# Swapping side chains on a nanobody against a bacterial transcriptional regulator

The target was a transcriptional regulator from Pseudomonadota. The site lay mostly on two helical stretches, where acidic side chains and an arginine sit among small and hydrophobic residues.

Target sequence: MMEVKAVIRPSKLPALRTALMETPGFPGMTVAKVEGCSAPSKTSKANIKDELTDYSAKVRVEIICNDEVAEVLMDRIVTVCQTGQVGDGVVWCTPVPKAFFIAKSTA

Starting nanobody (VHH): QLQLVESGGGLVQAGGSMRLSCAASGTGQIFDMGWHRQAPGKQRELVAKIGIFHTDYDDSVKGRFTISRDNTKNTVYLQMNSLKVEDTAVYYCAAEVFSGGLSDYWGQGTQVTVSS

Backbone model:
């Protein structure tokens, strides 16, 4: 199994939810409110106080899914969530050797 | 609305090569684009599709067909090598698009005929 993770703009979550709910094999997602900060794109110094207080609200998304659906989910996250501007976030995935959906019967 | 325009079909000898193109124009966020085909008396079937991270091929075309995408022009290409008579079909460009909801768009199709 795979874990697909993303950090996205909060304003993109409603559209992302709609797109993912329409995606075959989407098992559901967990979201958390987080804060993020981007690395400066220029060499000019901001004072350290401004850099330390320049966090912006973000949403972290986590999806445990089958291997074959992971890249499709990543595609949809990028497509829905991108604006072309710094602060759009990041998507990545990692292998999960063992995972079990708690509601599923083990018989 | 999205419009898909195919080009590049025609007649080719078995063992030959052909390149199909599909240009998308209009509005919406394109999740993926690809090609389906329908041979006479057969159901329409997926040939290949491509997204940002994923590429899918039908088993019958793996190693012979290559799908690629020009991100700057919303255009996909299907390079078809080692063509077989069984590849004869109408090839349809398809796009899966998000515009307030998920929708599929189709081109009008282009004929590919492989002669022995």
């Amino acid at each position: 199994m795979m874990e697909v993770k993303a950090v996205i703009r909060p304003s993109k979550l409603p559209a992302l939810r709609t797109a993912l709910m329409e995606t075959p094999g989407f098992p559901g997602m967990t979201v958390a409110k987080v804060e993020g900060c981007s690395a400066p794109s220029k060499t000019s110094k901001a004072n350290i106080k401004d850099e330390l207080t320049d966090y912006s609200a973000k949403v972290r998304v986590e999806i445990i899914c089958n291997d074959e659906v992971a890249e499709v989910l990543m595609d949809r996250i990028v497509t829905v969530c991108q604006t072309g501007q710094v602060g759009d976030g990041v998507v990545w995935c990692t292998p999960v050797p063992k995972a079990f959906f708690i509601a599923k019967s083990t018989a | 609305q999205l419009q898909l325009v195919e080009s590049g079909g025609g007649l080719v000898q078995a063992g030959g090569s052909m390149r199909l193109s599909c240009a998308a124009s209009g509005t919406g966020q394109i999740f993926d684009m690809g090609w389906h085909r329908q041979a006479p008396g057969k159901q329409r079937e997926l040939v290949a599709k491509i997204g940002i991270f994923h590429t899918d091929y039908d088993d019958s075309v793996k190693g012979r067909f290559t799908i690629s995408r020009d991100n700057t022009k919303n255009t996909v290409y299907l390079q078809m090598n080692s063509l077989k008579v069984e590849d004869t079909a109408v090839y349809y460009c398809a796009a899966e698009v998000f515009s307030g909801g998920l929708s599929d768009y189709w081109g009008q199709g282009t004929q590919v005929t492989v002669s022995s």

Every structure and binding outcome here is a prediction, with no affinity measurement behind it. Residues are numbered sequentially along each chain, without an antibody numbering scheme.

At the start, the nanobody's CDR1 loop lay against target T79 and V80, CDR2 gathered around target D75, and CDR3 reached target R76 and the helix running from A15 to E22. Each variant was made from, and compared with, the best design so far, called the reference.

## H54R

Swapping CDR2's H54 for arginine left predicted binding about unchanged, and the starting design remained the reference. Histidine had rested on target V72 and hydrogen-bonded to D75. Arginine lay along target E71 and V72 and bonded to the backbone of E68 instead, perhaps an even trade.

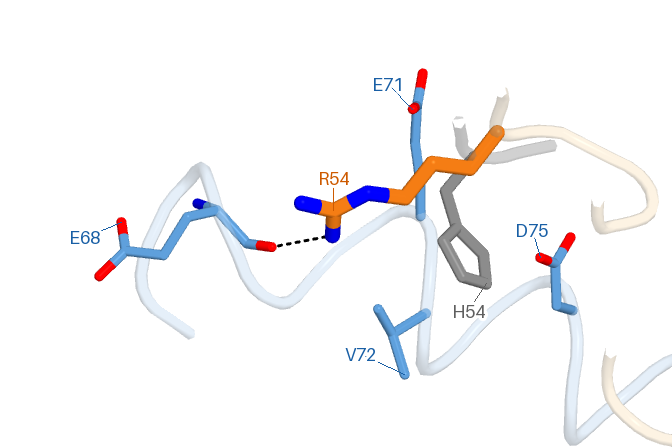
H54R, with the old side chain in gray, the new one in orange, and target E68, E71, V72 and D75 in blue. These views use one predicted model apiece and draw its polar contacts as dashes; a bond that most other predictions lack is treated as absent in the text.

## L102I

With L102I in CDR3, the design ranked better and became the reference. Both isomers leaned on target E22 and hydrogen-bonded to it through their backbone. The difference appeared nearby, where nanobody F98 gained contact with target V80. Isoleucine branches closer to the backbone, which may have helped the loop settle.

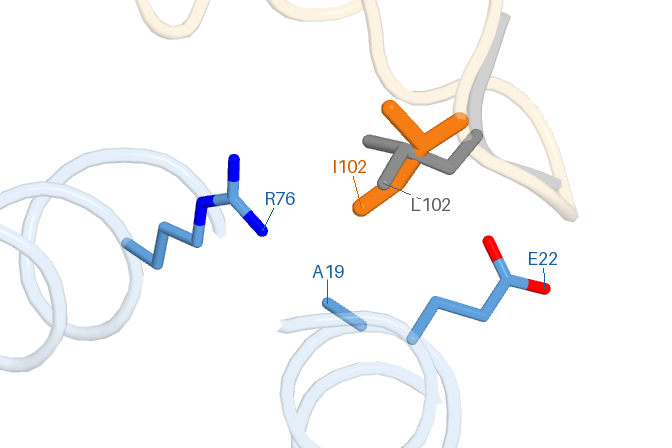
L102I beside target A19, E22 and R76.

## G51S/G101R

Predicted affinity rose with G51S/G101R, and both swaps were carried forward. In CDR2, glycine had only grazed target D75, whereas serine, with its small hydroxyl side chain, hydrogen-bonded to it. In CDR3, position 101 just brushed target E22 before and after. The new bond is a plausible explanation, but neither swap was tested alone.

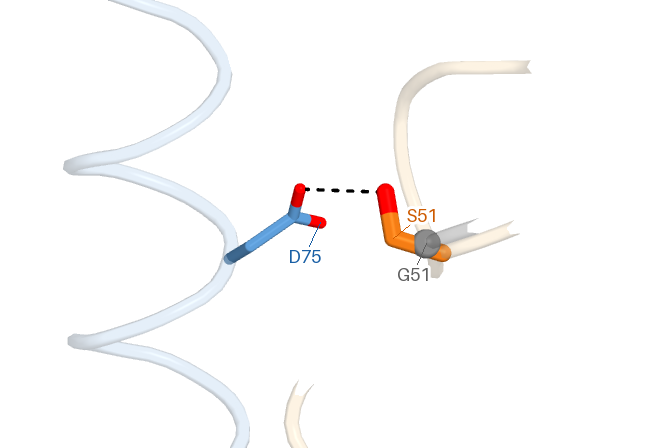
G51S next to target D75.

## H54Y

H54Y was predicted to be tolerated, ranking about level with the reference, and was not kept. In this background, histidine made only glancing contact with target E71 and D75. Tyrosine's larger ring pressed against both and against V72, but nanobody S51 and the backbone of F53 lost their hydrogen bonds to target D75. The gain and loss may have cancelled.

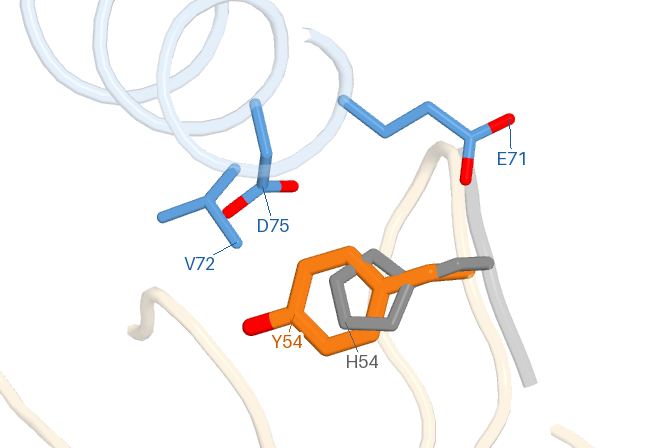
H54Y among target E71, V72 and D75.

## I52H/E96Y

The I52H/E96Y variant was far less likely to bind, by the model, and was dropped. Nanobody I52 had sat against target V78 with its backbone bonded to D75, while CDR3's E96 formed a salt bridge with target R76. The variant could not be placed reliably. Losing either the aliphatic contact or the negative charge could have been responsible.

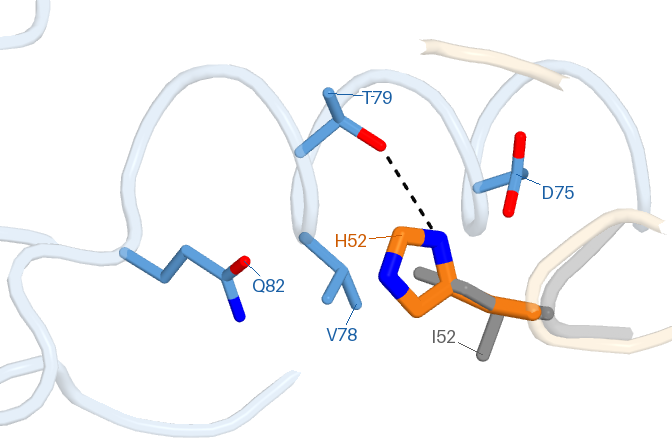
I52H with target D75, V78, T79 and Q82.

## I30S

Predicted binding was sharply reduced by I30S in CDR1, so isoleucine stayed. It had scarcely met target T79, and the variant's placement was uncertain, so the contacts do not explain the result. One possibility is that I30 supports the shape of its loop.

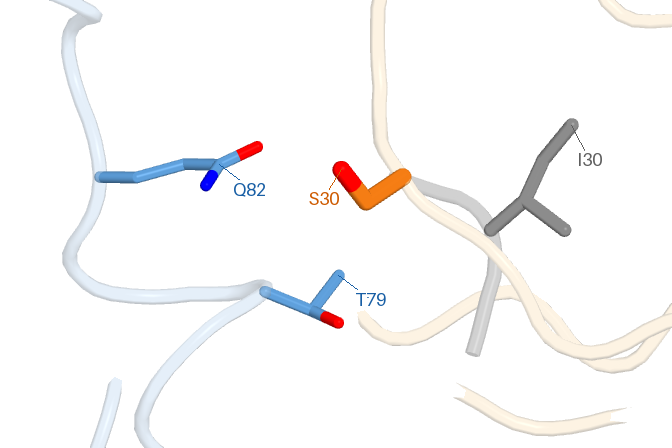
I30S laid onto the earlier design's pose, near target T79 and Q82.

## F31D

F31D ranked far worse and was discarded. The CDR1 phenylalanine had nestled against target R76, T79 and V80, and no dependable binding geometry emerged for aspartate. A short, charged side chain is costly to shield from water and probably could not replace the ring, even with an arginine close by.

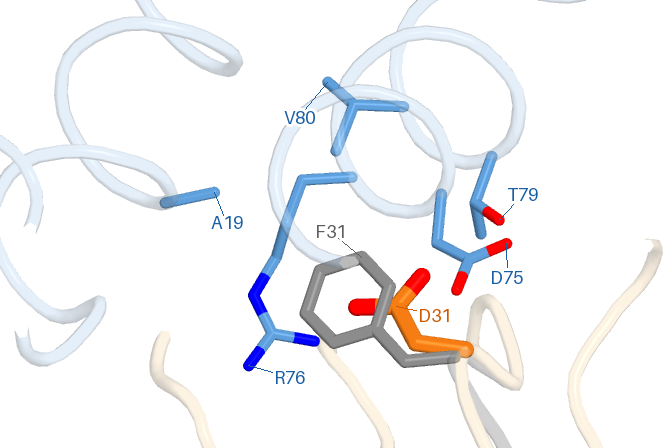
F31D overlaid on the earlier design's pose, with target A19, D75, R76, T79 and V80.

## H54R again

On the reference carrying G51S/G101R/L102I, H54R was predicted to be advantageous and was kept. Where histidine only skimmed target E71 and D75, arginine stretched across E71 and V72 and formed a salt bridge with D75.

A long, positive side chain suits this acidic patch, yet the same swap had earlier been neutral. It had then given up a bond to target D75, whereas here it added one, suggesting that its value depended on the surrounding residues.

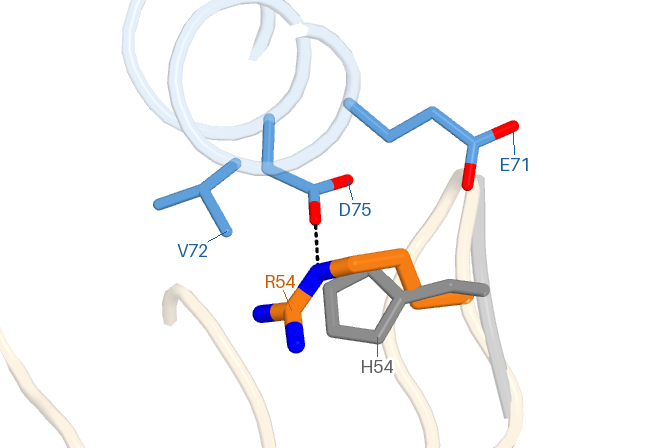
H54R alongside target E71, V72 and D75.

## F53R

Predicted affinity fell steeply with F53R, leaving the reference in place. The CDR2 ring had covered target E71, M74, D75 and V78. Arginine made salt bridges to E71 and D75, bonded to E71's backbone and still touched M74, but no longer reached V78.

Nanobody I52 now rested on target D75 but lost its backbone bond to it, and nanobody R54 came away from target V72. The new charge pairs apparently could not repay the disturbed fit.

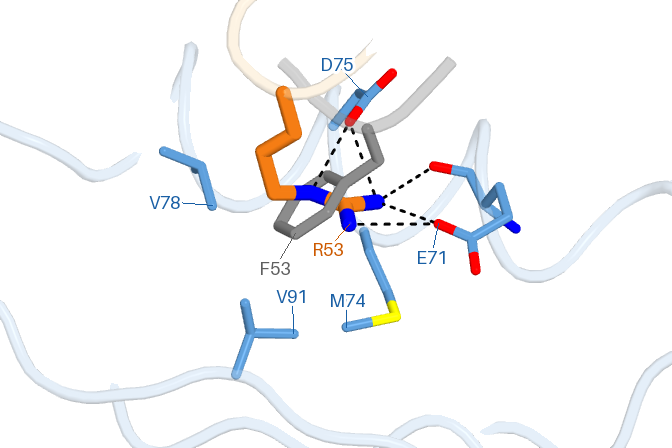
F53R with target E71, M74, D75, V78 and V91.

## E96D

E96D was predicted to be severely damaging, and glutamate was retained. Both acids formed a salt bridge with target R76, so the contacts leave the drop unexplained. Aspartate is one methylene shorter and might have needed a strained arrangement to reach its partner.

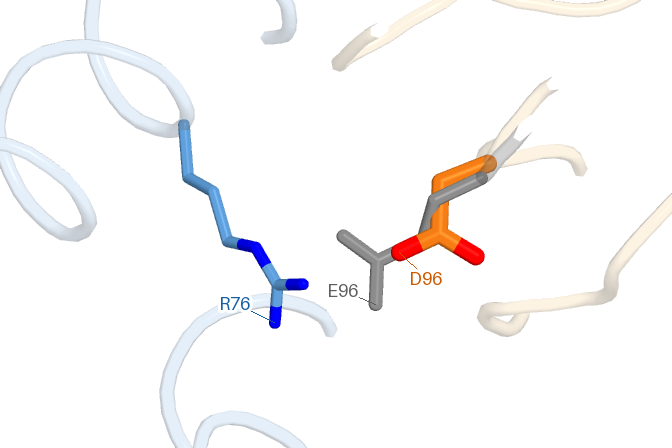
E96D and target R76.

## F31Q

With F31Q, the nanobody ranked far below the reference, which stood. Glutamine touched target D75, R76 and T79 and hydrogen-bonded to R76, but lacked the ring's contact with V80. Nanobody Q29 also lost its packing against target T79 and its bonds to the backbones of T79 and V80. The phenylalanine may therefore help position its CDR1 neighbor.

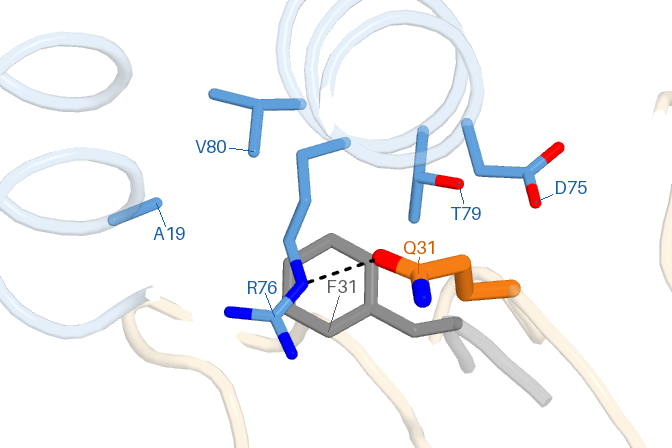
F31Q among target A19, D75, R76, T79 and V80.

## F31Y/F53K

The model judged F31Y/F53K much less likely to bind, and neither swap was adopted. The two phenylalanines had together covered target residues from E71 to V80, but their replacements could not be located with confidence. An added hydroxyl at 31, a flexible charge at 53, or both may have spoiled that packing.

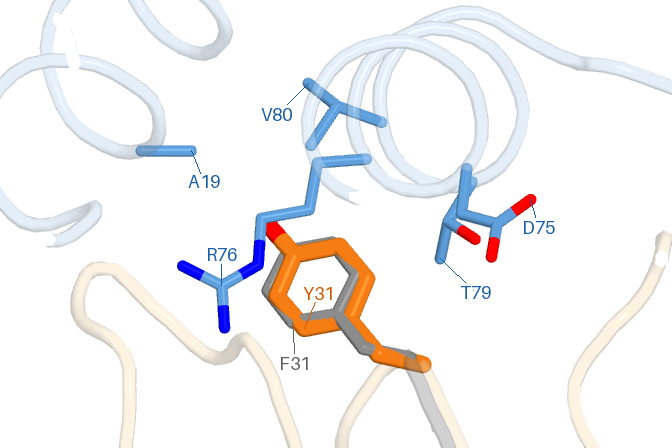
F31Y near target A19, D75, R76, T79 and V80.

## F53W/F98M

F53W/F98M greatly reduced predicted binding and was set aside. Nanobody F53 had fitted against target M74, V78 and their neighbors, while F98 spanned target A15, T18, A19 and V80. The variant gave no trustworthy complex. Both replacements are hydrophobic, which suggests that shape matters at one or both positions.

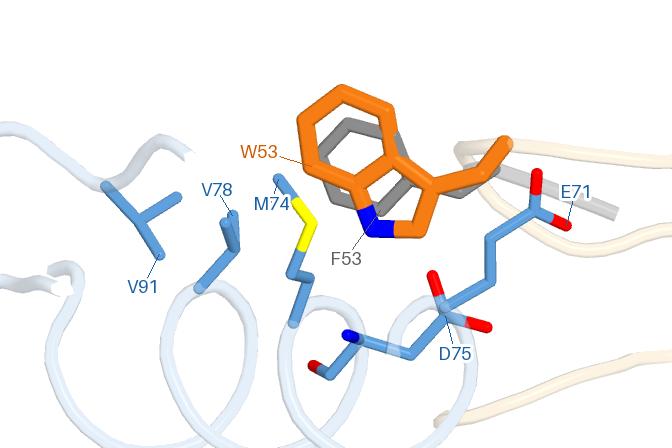
F53W beside target E71, M74, D75, V78 and V91.

## R54S

Predicted affinity fell with R54S, so arginine stayed. Serine hardly reached target E71 and D75, giving up the salt bridge to D75 and the packing along E71 and V72. It probably lacked both the length and the charge for this patch.

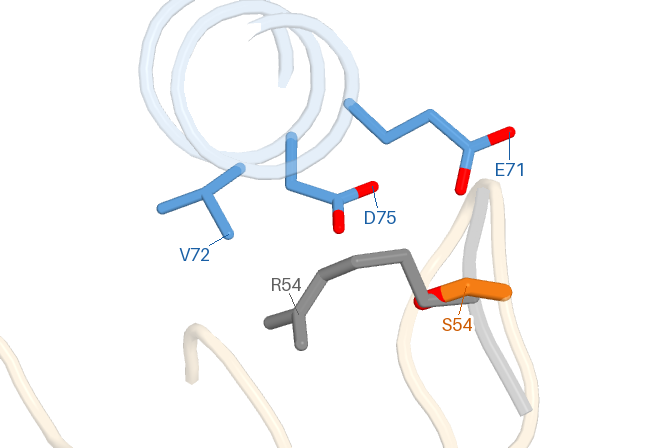
R54S with target E71, V72 and D75.

## F31L

F31L ranked worse and was not carried forward. Leucine preserved the contacts with target R76 and T79 but missed V80. The penalty was smaller than for aspartate or glutamine, consistent with a position that prefers a nonpolar side chain and benefits from the ring's reach.

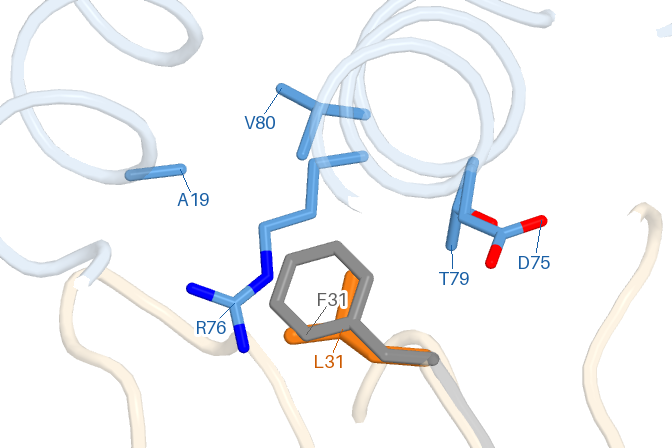
F31L alongside target A19, D75, R76, T79 and V80.

## I102L

Restoring the original leucine with I102L was predicted to be highly damaging, and isoleucine remained. In this reference, I102 fitted against target A19, E22 and R76. Leucine kept only the packing and backbone hydrogen bond with E22. The loss exceeded the earlier gain from L102I, perhaps because isoleucine had since acquired a broader footprint.

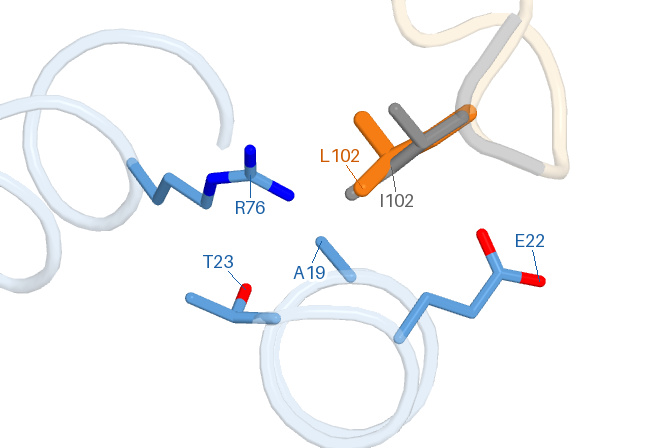
I102L with target A19, E22, T23 and R76.

## G51S/H54R/G101R/L102I

The best design overall carried G51S/H54R/G101R/L102I. It ranked far better than the start, and its interface was predicted with confidence.

Final nanobody: QLQLVESGGGLVQAGGSMRLSCAASGTGQIFDMGWHRQAPGKQRELVAKISIFRTDYDDSVKGRFTISRDNTKNTVYLQMNSLKVEDTAVYYCAAEVFSGRISDYWGQGTQVTVSS

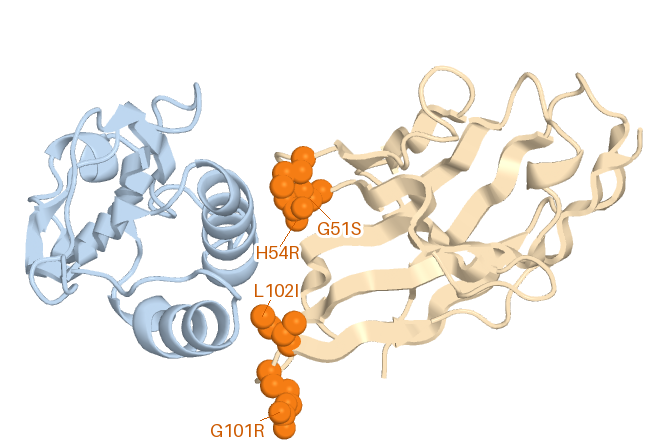
The whole final complex, with the target in pale blue, the nanobody in pale orange and the side chains that differ from the start as orange spheres.

## What this target wants from a binder

The predictions favored closely fitted hydrophobic side chains: F31 against target R76, T79 and V80, F53 over target M74 and V78, and I102 between target A19, E22 and R76. Nanobody I52 and F98 added nonpolar contacts, though each was changed only alongside another swap.

Among polar contacts, the model favored surrounding target D75 with hydrogen bonds from nanobody S51 and the backbones of I52 and F53, plus a salt bridge from R54. Target R76 was better served by glutamate than aspartate at nanobody position 96, and nanobody Q29 held the target backbone at T79 and V80. The contribution of nanobody R101 remained unresolved.

In the binder, the predictions argued against smaller or polar residues at 31, arginine at 53, serine at 30 or 54, and even the conservative E96D and I102L. New hydrogen bonds or salt bridges did not improve predicted binding when they came at the expense of a ring's packing and its neighbors' bonds.